The target was the tail assembly chaperone from unclassified Zierdtviridae.

Target sequence: MSAEVDEALRNALNVEVKQRYGEEVFVKNTLVLVLVERPREDGDKPDAPRFQMMLKTLQPIQPGTAARMLSEAAVQFQRQKIEIESQENQ

Starting binder sequence: SNEYTVEVRKEPDGRVEIFISVQNKSGKPDLDVILEIVKKLLAKMTDPDIRIILRGIIALLEVM

Structure prediction before any mutation:
């Protein structure tokens, strides 16, 4: 991902955070996880799908902090999955 | 066997990028193949900073 795109994303996130929490705050840590599937074109062989994962940080980050953010996200998504499944069973 | 590439980069300012691209020929779900690749990368990775991040990625992918 280009440095120009990284900067644009950092700036957009800071705008959102400042609108929500006040002009004195800023985004300290951002992890970006992108999962990409390449679209098939007509004539592409069926055995050639491509799947990509990119993980990147937008600011300098302590590795333990990055690992904690990922682990906490996993916990939050697991909780949300359980709640959705409970509602569907009602 | 699946063909894949892995790029791991630490920027001079401390930012990290991990990029995996795979051509999945296995018939398994794509995310399962990515998870296996990340586990293989962890087994070979010597940088403790990247290792800890890879463990976090594994935790996240396993709930997806």
């Amino acid at each position: 991902m280009s440095a120009e795109v990284d900067e644009a994303l950092r700036n957009a996130l800071n705008v959102e955070v400042k609108q929500r929490y006040g002009e004195e705050v800023f985004v300290k840590n951002t992890l970006v996880l992108v999962l990409v599937e390449r679209p098939r074109e007509d004539g592409d062989k069926p055995d050639a799908p491509r799947f990509q994962m990119m993980l990147k940080t937008l600011q300098p980050i302590q590795p333990g902090t990055a690992a904690r953010m990922l682990s906490e996200a996993a916990v939050q998504f697991q909780r949300q999955k359980i709640e959705i499944e409970s509602q569907e069973n009602q | 066997s699946n063909e894949y590439t892995v790029e791991v980069r630490k920027e001079p300012d401390g930012r990290v990028e991990i990029f995996i691209s795979v051509q999945n020929k296995s018939g398994k779900p794509d995310l399962d193949v990515i998870l296996e690749i990340v586990k293989k990368l962890l087994a070979k990775m010597t940088d403790p900073d990247i290792r800890i991040i890879l463990r976090g990625i594994i935790a996240l992918l396993e709930v997806m």

Every structure and every effect on binding described here was predicted by computation, and none was measured.

The first step, R15Y in the binder's second strand, left computed binding about where it had been. Arginine had rested against target Q59 and P60, and tyrosine added L58. Nearby, binder G14 gained a backbone hydrogen bond with target I61, while binder D13 lost contact with P60. The rearrangement brought no net benefit, so the starting design remained the baseline, the best design so far.

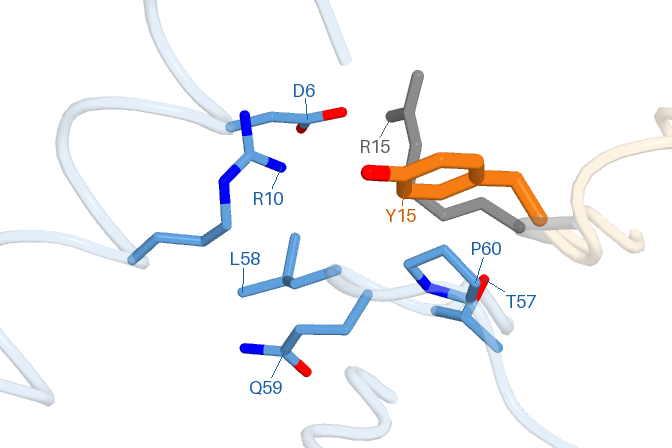
R15Y near target L58, Q59 and P60, with the old side chain in gray, the new one in orange and target residues in blue. In every panel, a dashed line is a polar contact in that particular model; a bond that most other predictions lack is treated as absent in the text.

E17M, two residues along the strand, ranked about level with the baseline and was not kept. Glutamate and methionine both lay against target K56, which suggested that a long side chain could serve beside this lysine with or without a negative charge.

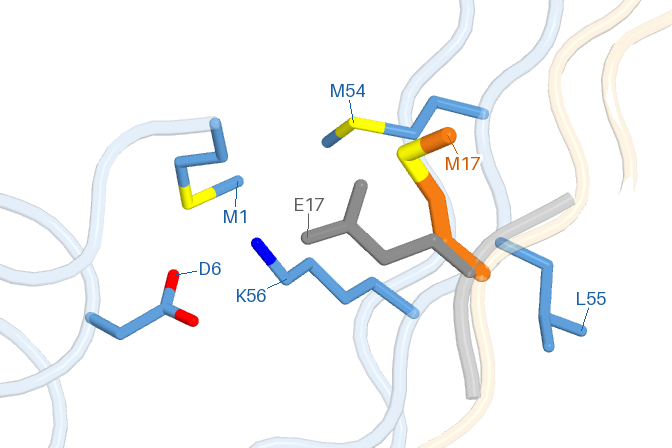
E17M beside target M54, L55 and K56.

Q23V, at the end of the same strand, made no appreciable difference to predicted binding. Glutamine had only grazed target residues D47 to R50, whereas valine settled against A48. That small nonpolar contact apparently added little, and glutamine stayed.

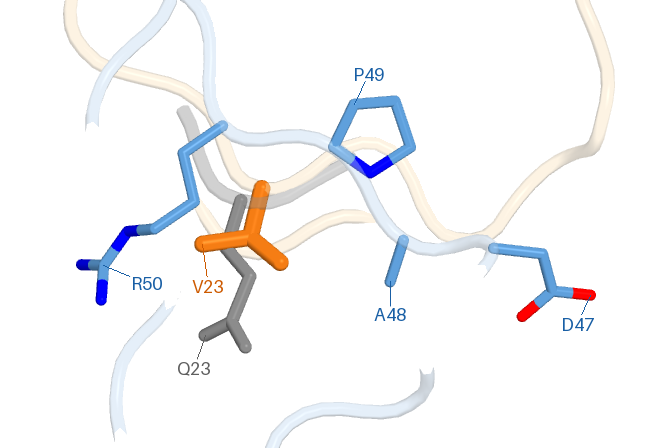
Q23V with target D47, A48, P49 and R50.

With the paired strand mutations I20N/V22E, computed binding went down sharply. In the baseline, binder I20 and V22 had made backbone hydrogen bonds with target M53 and F51, respectively, and laid their side chains on those same residues. The variant could not be placed reliably, so its contacts were unknown. Putting an amide and a charge against a hydrophobic surface was the likely cost, though the share of each mutation was unclear.

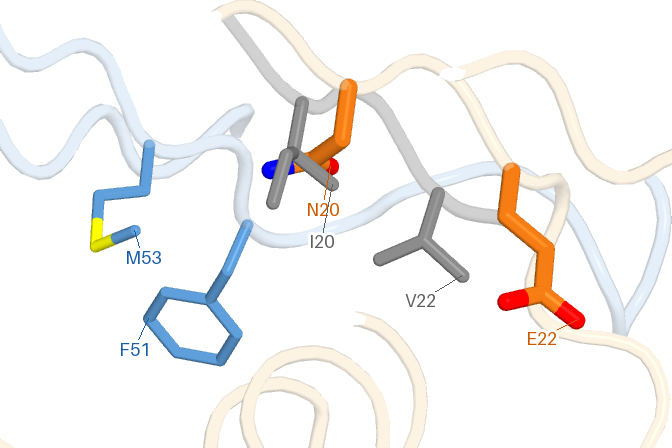
I20N/V22E with target F51 and M53.

F19Y/I20Y, in the middle of the strand, ranked far lower than the baseline. Binder F19 had covered target Q52 and M54, and I20 had touched M53, but the double tyrosine variant gave no trustworthy arrangement for comparison. Neighbouring strand residues point in opposite directions, so both faces changed together. A bulky ring with a hydroxyl may have fitted poorly at position 20, although this step did not isolate it.

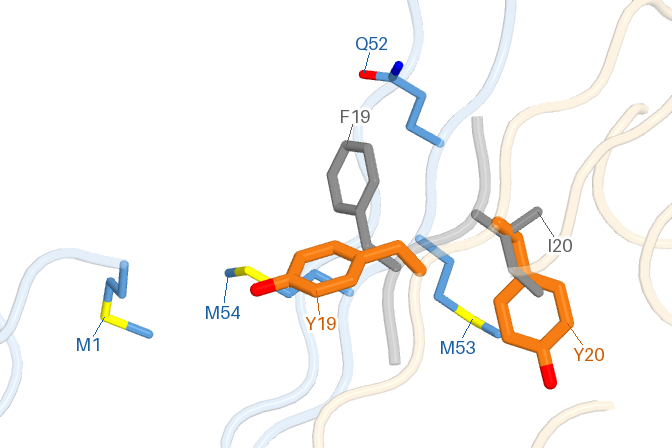
F19Y/I20Y near target Q52, M53 and M54.

I20M/G56L, spanning the strand and the second helix, was predicted to weaken binding. Binder I20 had sat against target M53, and binder G56 had lain at the edge of contact with target A67, L70 and S71. The new complex was too uncertain to interpret. Leucine may have crowded the target helix, or flexible methionine may have supported the strand less well than branched isoleucine.

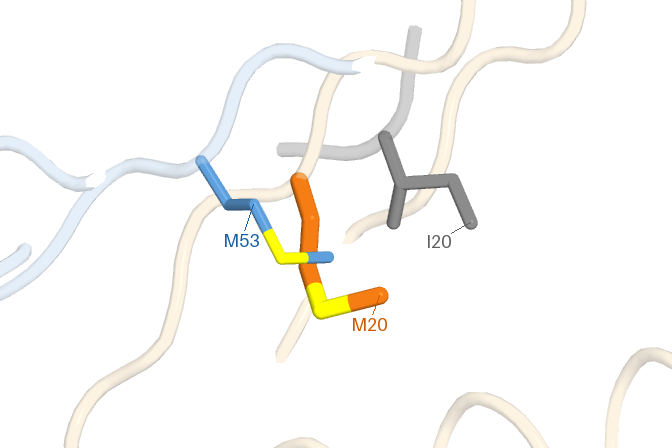
I20M beside target M53.

Computed binding went down with I53F, in the binder's second helix. Isoleucine had nestled against P63 and A66 near the start of a target helix, and no dependable placement emerged with phenylalanine. Since both side chains are hydrophobic, size or shape was the probable problem: a rigid ring needs room that this spot may have lacked. The starting design was still the baseline.

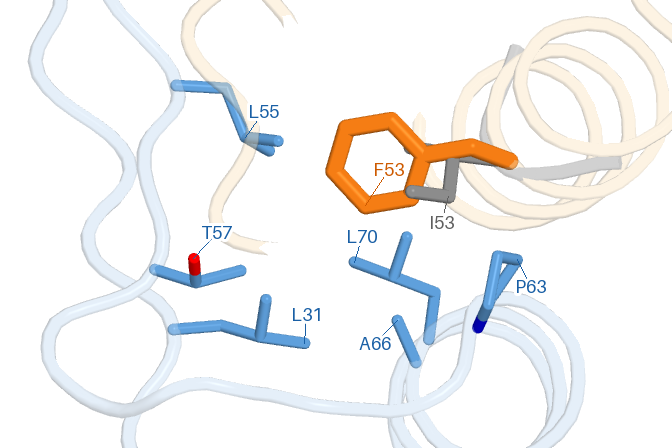
I53F among target L55, T57, P63, A66 and L70.

The strand mutation F19T ranked higher and became the new baseline. Phenylalanine had lain across target Q52 and M54, while threonine only brushed M53 and M54. However, binder E17 now reached target M54, and binder L61 reached target M53. Removing the ring may have let neighbouring residues settle closer, and threonine's branching at the beta carbon generally suits strands.

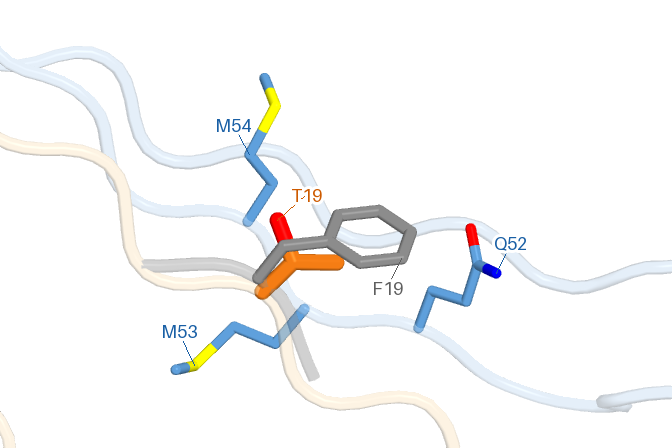
F19T with target Q52, M53 and M54.

S21D/I57L, in the strand and second helix, was predicted to strengthen binding greatly, and both mutations were carried forward. Binder S21 had touched target P49 and Q52 and hydrogen bonded to the latter; aspartate instead formed salt bridges with target R38 and R50. At binder position 57, the contact moved from target L55 to M53.

Elsewhere, binder N24 gained a backbone hydrogen bond with target P49, and binder I20 and Q23 picked up target M53 and A48, while binder L31 and L61 lost target F51 and M53. Complementary charge, longer strand pairing and a reshaped hydrophobic contact could all have contributed, so neither mutation could be credited alone.

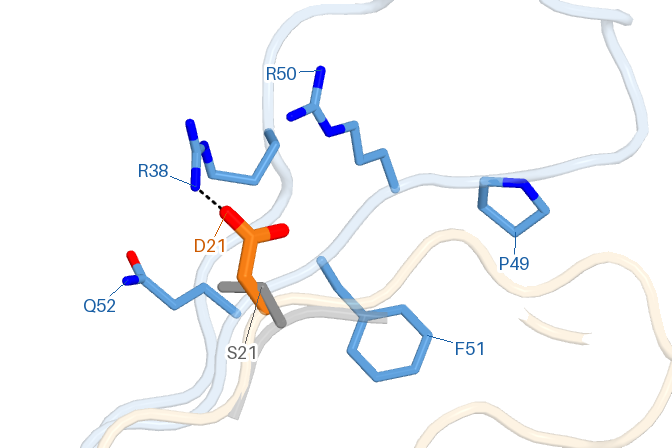
S21D near target R38, R50 and Q52.

Back in the middle of the strand, T19I left the ranking essentially unchanged. In this baseline threonine leaned on target Q52. Isoleucine reached both Q52 and M54, but binder E17 lost its own contact with M54. Either beta-branched residue seemed adequate, polar or not, and threonine was retained.

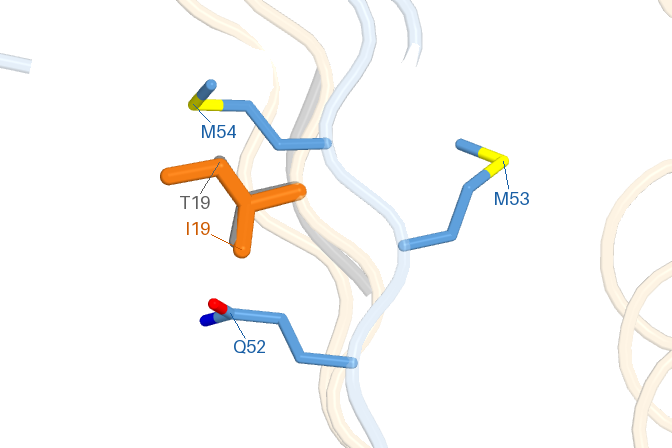
T19I beside target Q52, M53 and M54.

With D30I, in the binder's first helix, computed binding went up, and the mutation joined the baseline. Aspartate had lain against target F51, and isoleucine engaged both F51 and L35. A nonpolar side chain probably suited this patch because burying a carboxylate means stripping away its water. The gain came even though binder I20 and L57 lost contact with target M53, and binder I34 with target F51.

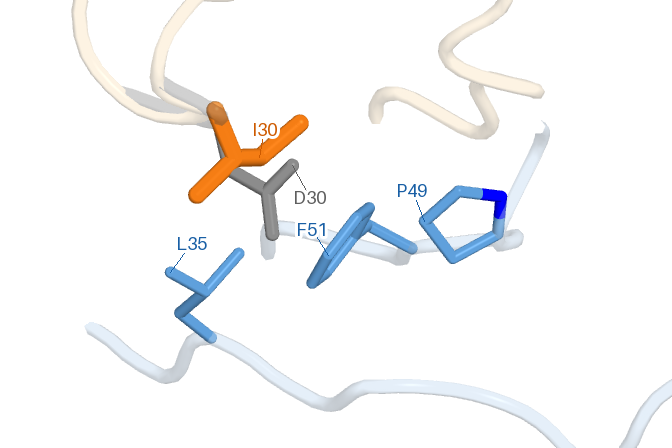
D30I with target L35, P49 and F51.

R15L, early in the second strand, ranked alongside the new baseline and was set aside. Arginine by now touched target L58, Q59 and P60, and leucine kept Q59 and P60. Together with the earlier tyrosine, this suggested that the target loop accepted varied side chains and did not require a positive charge.

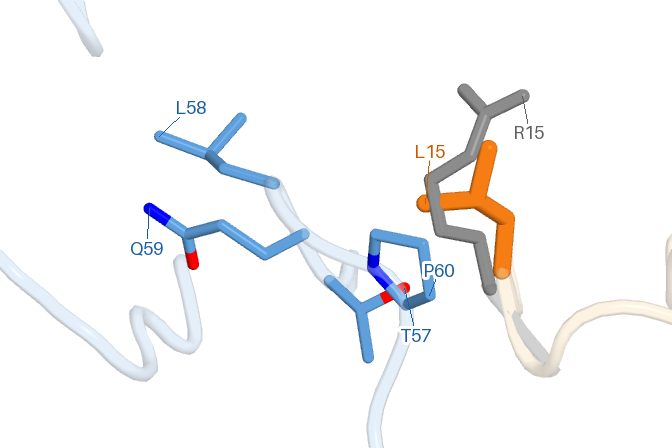
R15L near target L58, Q59 and P60.

Predicted binding held steady with the strand mutation D21T. Aspartate had formed a salt bridge with target R38 and had both touched and hydrogen bonded to Q52; threonine kept only the hydrogen bond. The salt bridge therefore appeared dispensable in this setting, a reason for caution about attributing the earlier S21D/I57L gain to charge alone. Aspartate remained in the baseline.

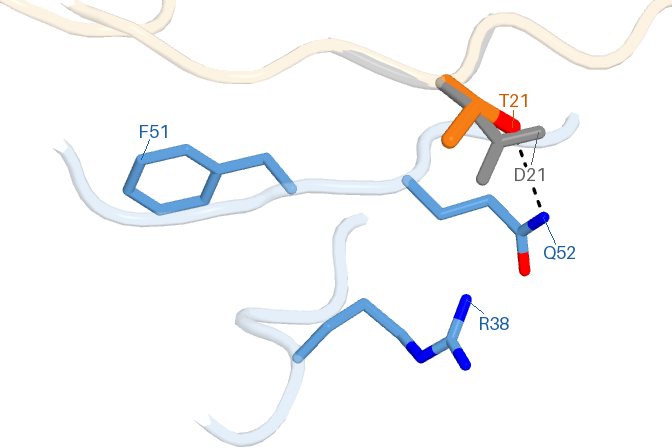
D21T with target R38, F51 and Q52.

K25H, in the loop after the strand, ranked neither clearly higher nor lower. Lysine had scarcely reached target A48, and histidine made fuller contact with it, while binder N24 lost its contact with target F51. The two changes may have offset each other, and lysine stayed.

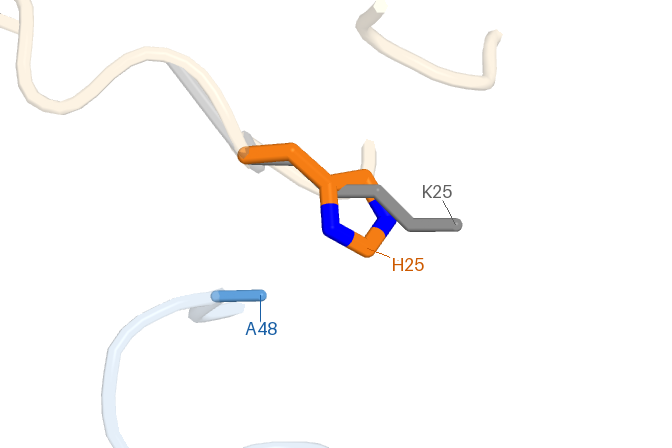
K25H beside target A48.

In the first helix, I34M had little effect on computed binding and was not adopted. Isoleucine had touched target M53, and the longer methionine spanned F51 and M53. Binder K25 and L61 gained contacts with target A48 and M53, respectively, but binder V22 lost target F51. The hydrophobic patch seemed to have been shared out differently without a better overall fit.

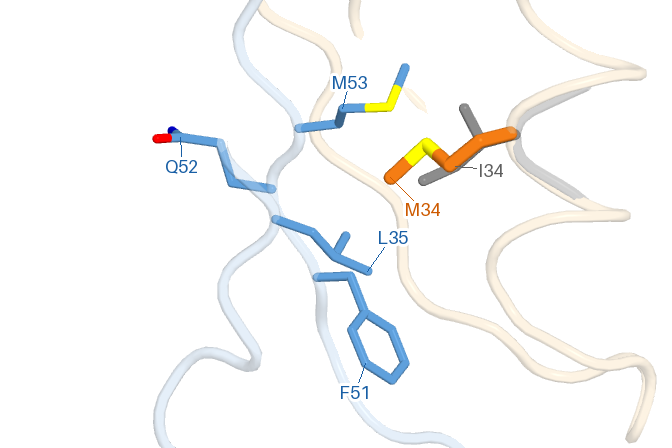
I34M among target L35, F51 and M53.

D21W, on the strand, was predicted to weaken binding. Tryptophan still rested on target Q52 but gave up aspartate's hydrogen bond to it and the salt bridge with R38. Binder Q23 also lost its hydrogen bonds to target D44 and the backbone of A48. Because threonine had done without the salt bridge, the missing hydrogen bonds and the bulk of the ring were the likelier causes.

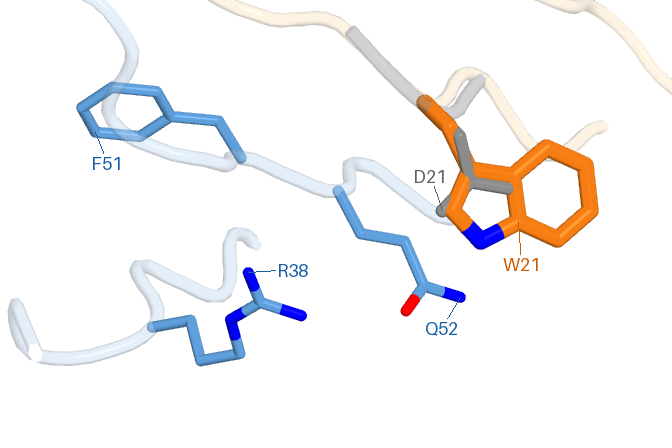
D21W near target R38, F51 and Q52.

The charge reversal K28E, in the loop before the first helix, ranked about the same as the baseline. Neither lysine nor glutamate made a lasting contact with the target, which probably explained why the charge mattered so little.

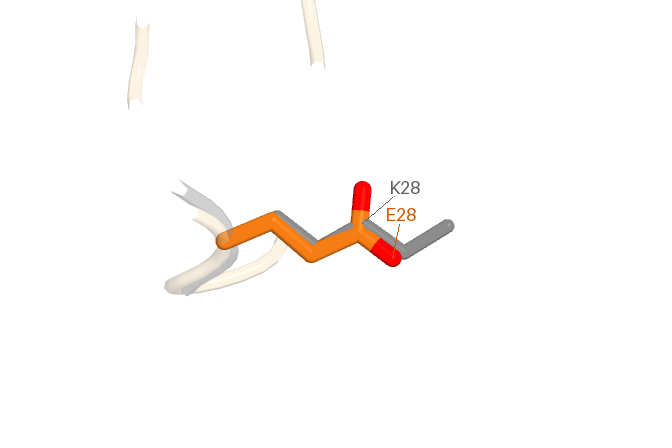
K28E, with no target residue close enough to be drawn.

G14Y, at the start of the second strand, left computed binding much as it was. Glycine and tyrosine alike only skimmed target T57 and I61, so the added ring apparently found no useful surface. The baseline stood.

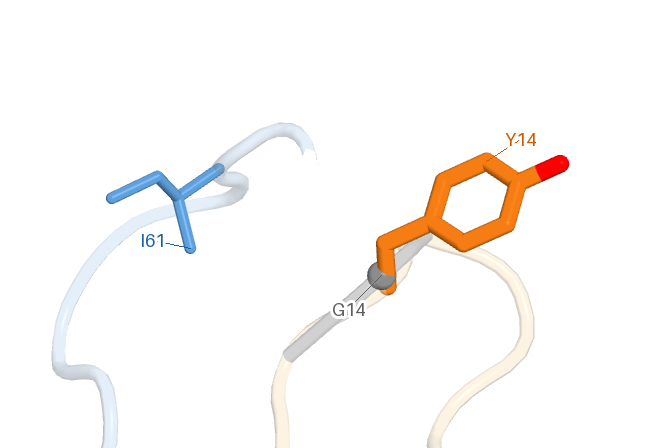
G14Y beside target I61.

The best design of the series carried F19T/S21D/D30I/I57L. It ranked far higher than the start, and its interface was predicted with confidence.

Final binder sequence: SNEYTVEVRKEPDGRVEITIDVQNKSGKPILDVILEIVKKLLAKMTDPDIRIILRGLIALLEVM

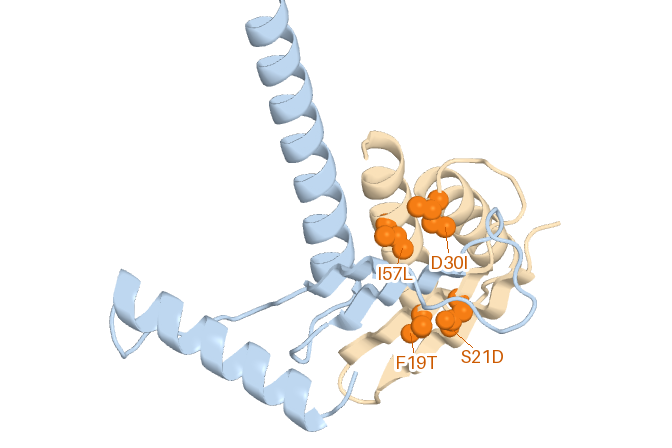
The whole final complex, with the target in pale blue, the binder in pale orange and the side chains that differ from the start as orange spheres.

Overall, the predictions favored a binder that paired a strand with the target's own: binder V16, I18, I20, V22 and N24 made backbone hydrogen bonds with target T57, L55, M53, F51 and P49. They favored hydrophobic side chains at binder positions 20, 22, 30 and 34, around target L35, F51 and M53. On the strand's other face, position 19 did best with a compact beta-branched residue, and position 21 with a small polar one able to hydrogen bond to target Q52. The binder's second helix completed the interface, with D49, I52 and I53 around target P63, and nonpolar L60 and V63 by target A74 and F77, though of these only position 53 was varied.

The predictions argued against large aromatic rings at binder positions 21 and 53, and against making positions 20 and 22 polar together. Every variant that replaced binder I20 ranked lower, though always with a second mutation, so keeping isoleucine there was the cautious choice, as was keeping glycine at 56. Binder positions 14, 15, 17, 23, 25 and 28 tolerated the mutations tried but offered no predicted gain.